# A minibinder against a SIMPL domain-containing protein

The target was a SIMPL domain-containing protein from Megasphaera.

Target sequence: MGKFTIRGKASMNCTYDMVTLEIEFYKDGNTANTAMDAVLTQCESFLSYLDSQGVPIDQIAMEQDEVERHYDEDNEEYYYTASRKIVIRMSFDMPFINMILDHVRQQNYDIAIESSYKLSNEREIHDELIKQAVANSKHRAEAIAATVGKKIIGIKSVSMNNYSEDSIRYCDMLAPDSLRYEKPKSLDLSNQLAANSTTESESVDVEWIID

Starting binder: MSRAKRQLIYFMRWLYVVWGLSKEELMEAFEMDEEELEAFARKYLPPGKVEEFMEAMRKYRAR

All structures and rankings here were computed, so they are predictions of binding rather than measurements.

## Helices 1 and 4 and the target segment around D110

The first candidate carried W14->Y in the binder's helix 1 and ranked higher than the starting design. The starting binder could not be placed reliably on the target, whereas this one settled with Y14 against target I111. The smaller aromatic ring may have fitted more easily beside that aliphatic side chain. The candidate became the template, the best design so far and the basis for further replacements.

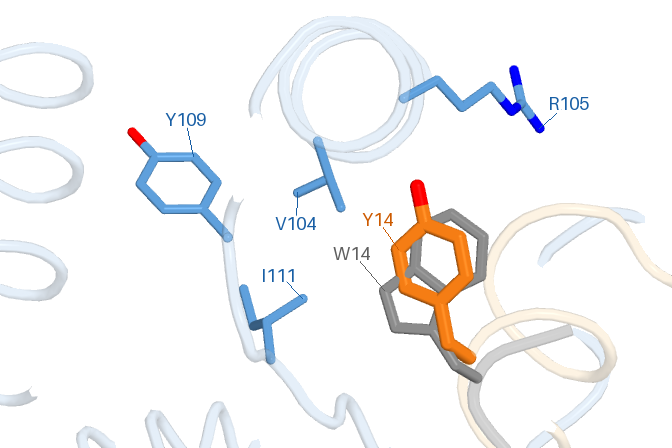
W14->Y, with the old side chain in gray, the new one in orange and target V104, R105, Y109 and I111 in blue. Throughout, dashed lines are the polar contacts of just the one model drawn; a bond that most other predictions lack is treated as absent in the text.

With K49->T, in helix 4, the design ranked far lower and was discarded. K49 had formed a salt bridge with target D110 and hydrogen bonds to the backbone of target N108 and Y109, and without it no dependable binding mode emerged. Threonine is short and uncharged, so it probably could neither reach that loop nor complement its acid.

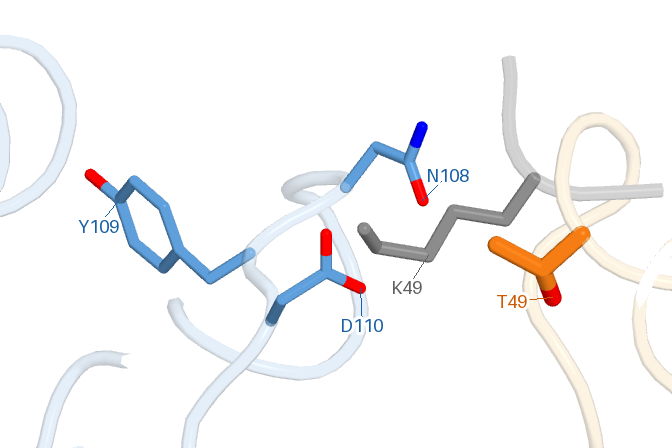
K49->T beside target N108, Y109 and D110.

## Along helix 1 and the loop at position 46

A candidate combining Y16->F + V18->K ranked far lower than the template, which was kept. Binder Y16 had rested against target Y181, K183 and P184, while binder V18 had met target V104 and R105, with a backbone hydrogen bond to the latter. The variant's placement was uncertain. A charge introduced beside a hydrophobic residue was one plausible cause, but its effect could not be separated from the loss of the tyrosine hydroxyl.

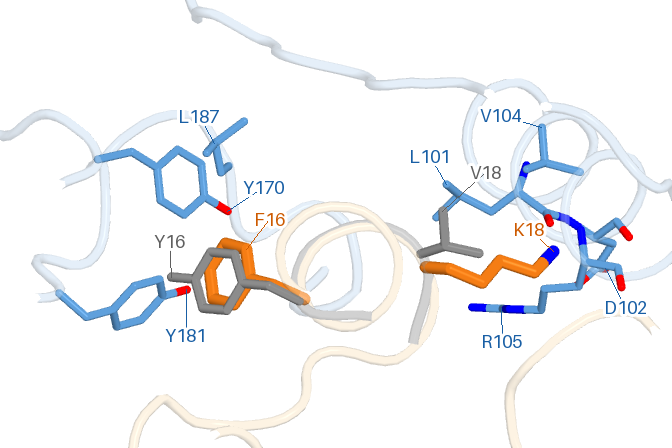
Y16->F + V18->K laid onto the template's pose, with target residues including V104, R105, Y170 and Y181.

The pair M12->I + P46->D ranked lower and was dropped. M12 had made no lasting contact with the target, whereas P46, in a binder loop, had leaned on target Q107 and N108. No convincing complex was predicted afterward. Aspartate may have disturbed that contact, or the beta-branched isoleucine may have altered the binder's own packing.

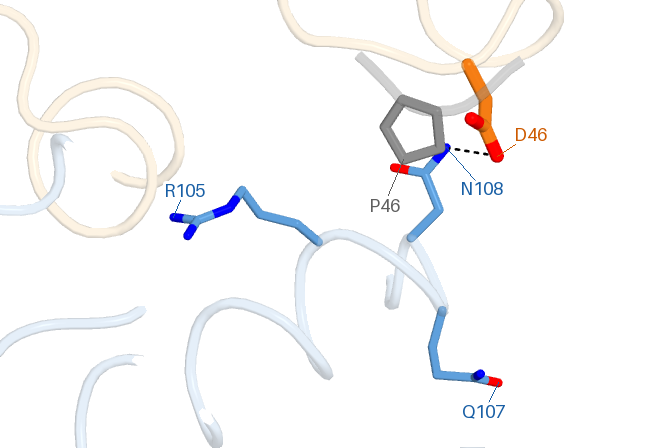
P46->D with target R105, Q107 and N108.

Next came R13->I + Y16->M, which ranked far lower and left the template in place. The replacements removed both the charge that had paired with target E114 and the ring that had lain against target Y181, K183 and P184. Either loss might explain why the binder no longer found a well-defined position.

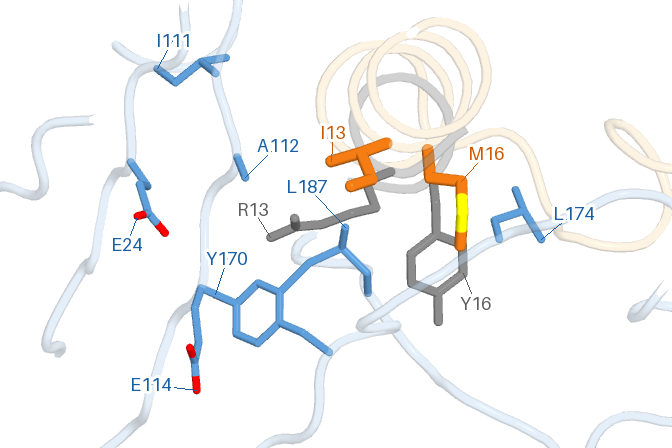
R13->I + Y16->M with target residues including E24, A112, E114 and Y170.

I9->L left the ranking essentially unchanged. The binder's I9 had lacked a consistent partner, and L9 reached target D172 and M173. This added contact brought no evident gain in predicted binding, so the template retained isoleucine.

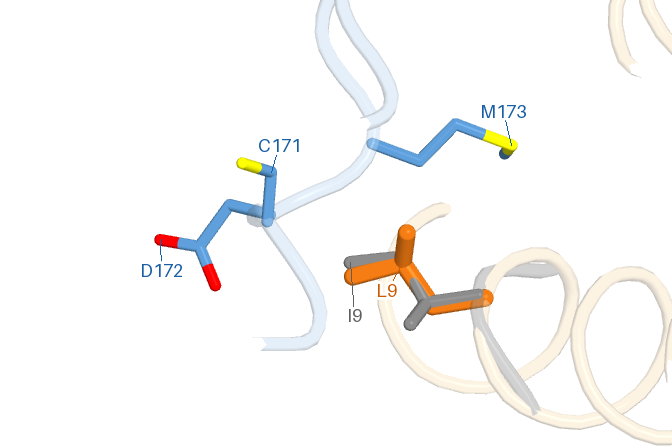
I9->L near target C171, D172 and M173.

The candidate with Y16->L + V18->F ranked far lower and was set aside. It had no trustworthy placement, so neither the packing of position 16 against target Y181, K183 and P184 nor that of position 18 against target V104 and R105 could be confirmed. Both new residues were hydrophobic, which suggested that hydrophobicity alone was insufficient at one or both sites. Phenylalanine may have been too large, or leucine a poor substitute for tyrosine.

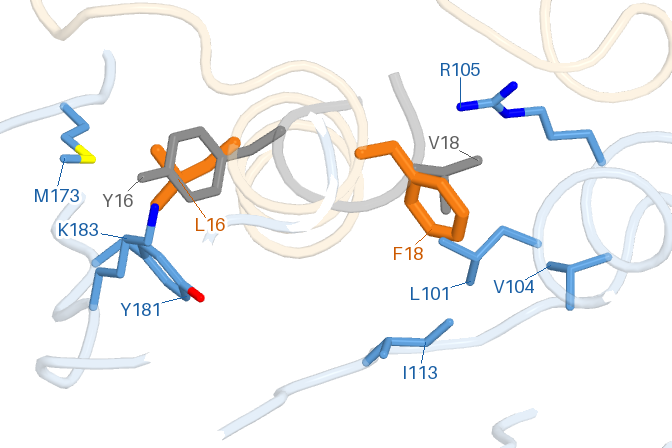
Y16->L + V18->F with target residues including V104, R105, Y181 and K183.

On its own, R13->W ranked lower, and arginine stayed. Tryptophan could not reproduce the salt bridge to target E114, and the modelled complex became unreliable. Together with the earlier candidate containing I13, this suggested that the position was better served by a positive charge than by hydrophobic bulk.

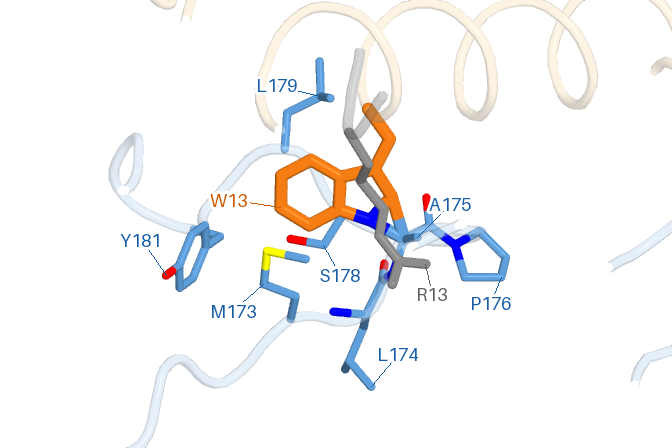
R13->W with target residues including M173, L174, P176 and Y181.

## Positions 10, 14 and 18 against the target's strands and helix

The replacement Y10->R ranked far higher and gave a new template. Binder Y10 had packed against target Y26; R10 preserved that contact and added a salt bridge to target D28 on the same strand. The binder also shifted, and its R3 gave up packing against target D28 while gaining a salt bridge to target D72. Arginine probably suited this site because its long chain and flat guanidinium group can lie along an aromatic ring while offering charge to a neighboring carboxylate.

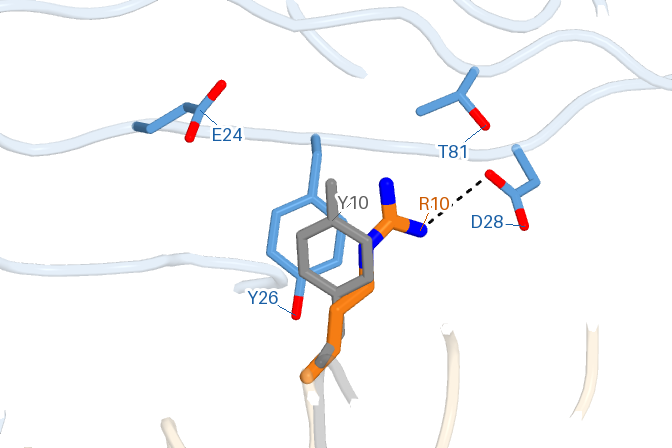
Y10->R beside target E24, Y26, D28 and T81.

Against this template, Y14->W + V18->L ranked lower and was not retained. W14 lay against target V104, where Y14 had met target I111. L18 still touched target V104 and kept the backbone hydrogen bond to target R105, but no longer packed against that arginine. As the pose moved, binder R3 traded its salt bridge with target D72 for a backbone hydrogen bond, and binder M1 and R6 gained polar contacts with target E73 and D28, respectively. The larger side chains may have fitted less well, in keeping with the first candidate, although neither was tested alone here.

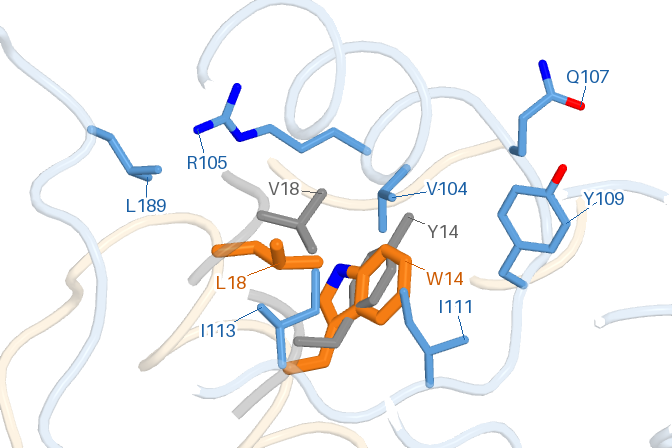
Y14->W + V18->L with target residues including V104, R105, I111 and I113.

## The loop at position 45 and the start of helix 1

L45->F, in a binder loop, ranked higher and was carried forward. Neither leucine nor phenylalanine made persistent contact with the target, so direct contacts did not explain the gain. The pose did shift: binder M1 formed a backbone hydrogen bond with target E73, binder S2 met target D74, and binder R3 exchanged its salt bridge to target D72 for a backbone hydrogen bond. The ring may have acted indirectly, through the binder's internal packing.

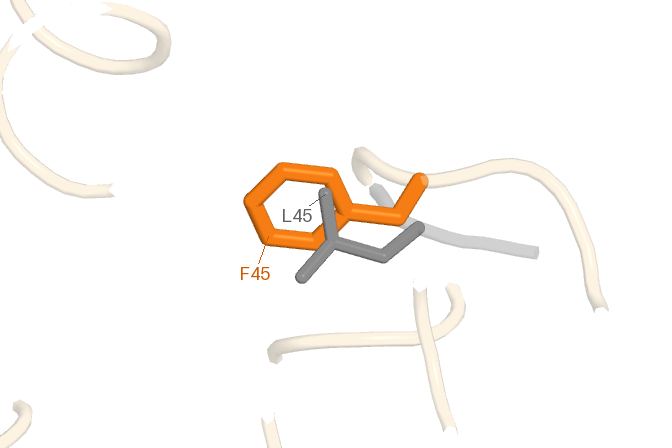
L45->F, with no target residue near enough to be drawn.

A candidate bearing R6->M ranked lower, so the template kept R6. That arginine had formed a salt bridge with target D28 and hydrogen bonds with target H70, Y79 and T81. Methionine only grazed Y79, and in the adjusted pose binder S2 and P46 lost contacts while R3 and Y16 gained others. A long, flexible chain was apparently not enough without the charged, hydrogen-bonding tip.

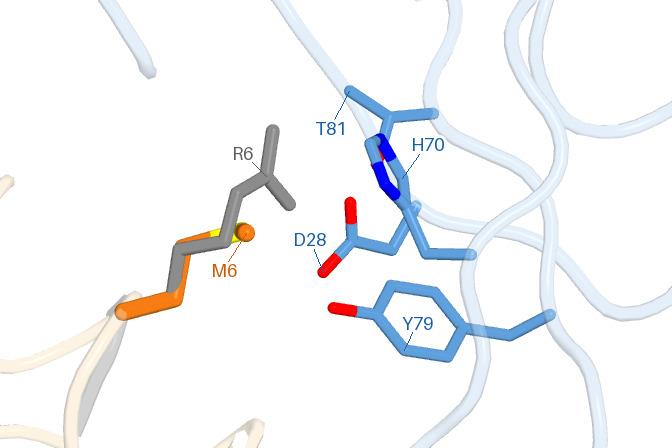
R6->M among target D28, H70, Y79 and T81.

With R3->E + R10->F, the design ranked far lower and was abandoned. Both arginines had paired with target D28; R3 had also contacted target D72 and Y79, and R10 target Y26. The variant could not be positioned with any certainty. Glutamate would be expected to repel this acidic patch, and phenylalanine could not supply the salt bridge that had accompanied the gain from Y10->R. The share due to each replacement remained unknown.

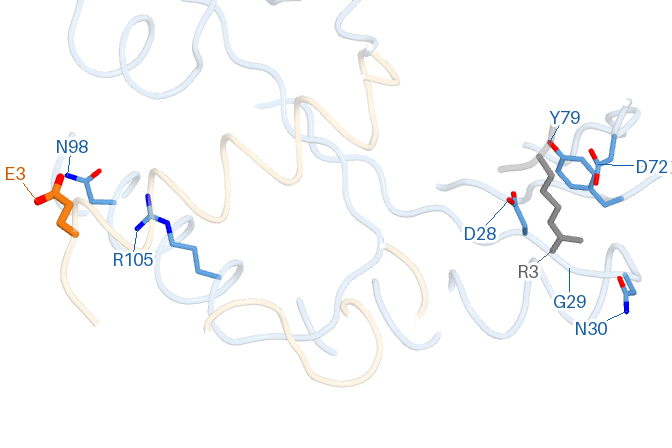
R3->E laid onto the template's pose, with target residues including D28, D72 and Y79.

## Helix 2 and the two ends of helix 1

A4->S + M27->K ranked about level with the template and was not adopted. Binder S4 brushed target D74, where alanine had had no regular partner, and K27 in helix 2 lost methionine's marginal contact with target P176. Binder R3 and K59 gained salt bridges to target D72 and D74, respectively, while binder M1 and R3 lost backbone hydrogen bonds and S2 lost its packing. These changes may have offset one another.

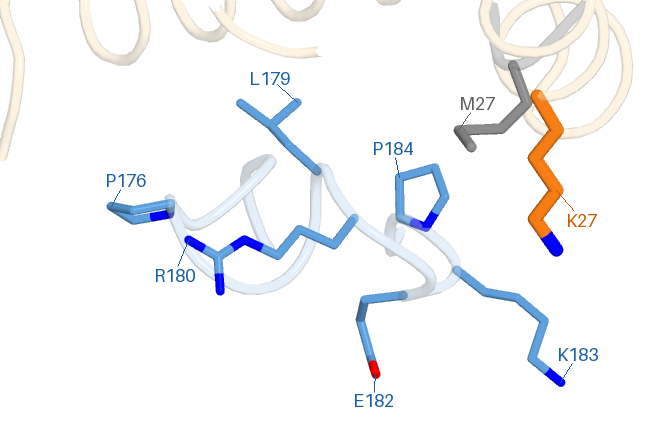
M27->K with target residues including P176, L179, R180 and E182.

Tested alone, M27->K again made no appreciable difference to the ranking, and the template stood. The glancing contact with target P176 disappeared, as did those of binder M1 and S2 with target E73 and D74. None of them seemed to contribute much to predicted binding.

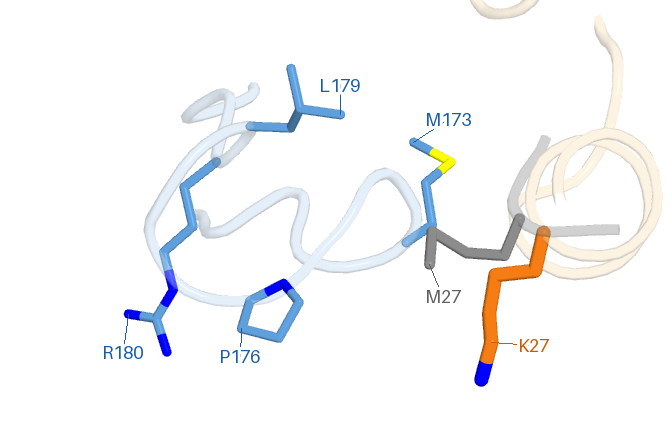
M27->K with target M173, P176, L179 and R180.

The combination V17->T + M27->K ranked higher, and both replacements entered the template. Binder V17 had packed against target I113 and L189. T17 stayed against I113 and added a hydrogen bond to its backbone, while K27 had no stable partner. Binder R10 gained a backbone hydrogen bond to target Y26 and packing against target T81, and binder R3 regained its salt bridge to target D72 as some other contacts of M1, S2 and R3 lapsed. Because M27->K alone had been neutral, the gain pointed to T17. Threonine has nearly the shape of valine, so it could plausibly preserve the fit while satisfying a backbone group on the target strand.

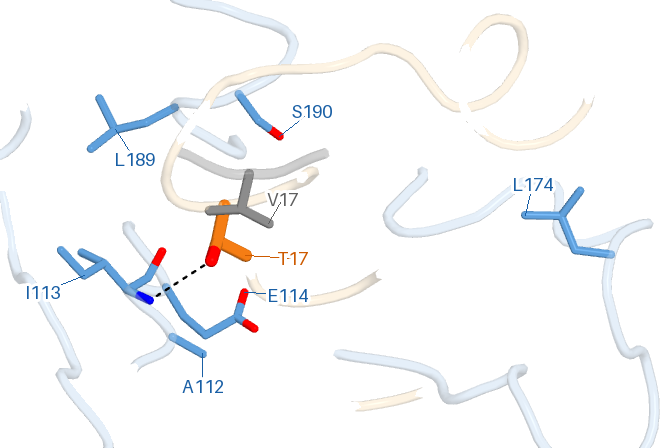
V17->T with target residues including A112, I113, E114 and L189.

The candidate with Y16->N + K23->Y ranked lower and was not kept. Binder Y16, which by now lay against target Y170, gave way to an asparagine with no sustained contact, and the binder adopted a different pose. Position 23, in helix 2, did not steadily engage the target as either residue. Loss of the ring at position 16 was the simpler explanation, although an indirect effect of Y23 could not be excluded.

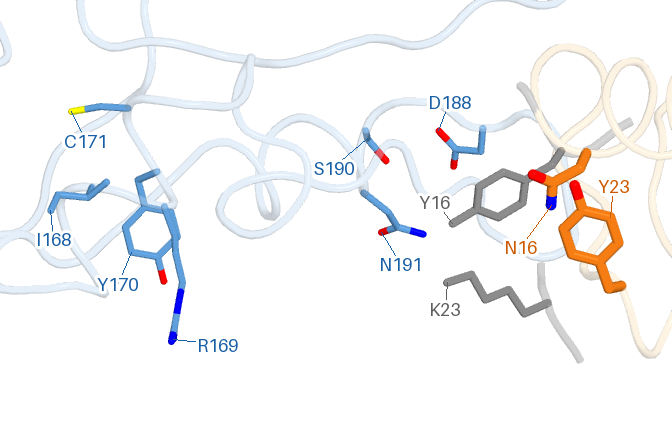
Y16->N + K23->Y with target residues including R169, Y170, D188 and S190.

## The interface as a whole

The best design carried Y10->R + W14->Y + V17->T + M27->K + L45->F. It ranked far higher than the starting binder, and its interface was predicted with confidence.

Final binder: MSRAKRQLIRFMRYLYTVWGLSKEELKEAFEMDEEELEAFARKYFPPGKVEEFMEAMRKYRAR

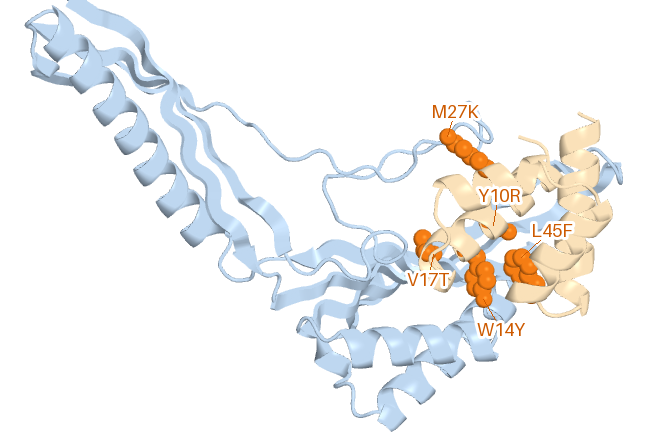
The final complex, with the target in pale blue, the binder in pale orange and the side chains that differ from the start as orange spheres.

Helix 1 carried most of the modelled interface, and the predictions favored a row of arginines along it, facing the target's acidic and aromatic strand residues. In the final complex, binder R3 paired with target D28 and D72, R6 hydrogen-bonded to target H70 and Y79, R10 joined target Y26 and D28, and R13 paired with target E24 and E114. In helix 4, they favored a long, positive side chain at position 49, reaching target D110 and the adjacent backbone. Single replacements supported R6, R10, R13 and K49, whereas R3 was changed only as part of a pair.

Farther along helix 1, size and shape seemed to matter more. The predictions favored tyrosine over tryptophan at position 14, against target I111, and a small hydroxyl-bearing threonine at position 17, against the backbone of target I113. They also favored keeping binder Y16 and the compact V18, since every candidate that altered either ranked lower, although neither was altered alone. Away from direct contact, phenylalanine was preferred to leucine at binder position 45, while positions 4, 9 and 27 tolerated the replacements tried.

By these predictions, the changes to avoid were removing positive charges opposite the target's acids and, less certainly, placing an acid at binder position 3 or 46, giving up tyrosine at 16, or adding bulk or charge at 18.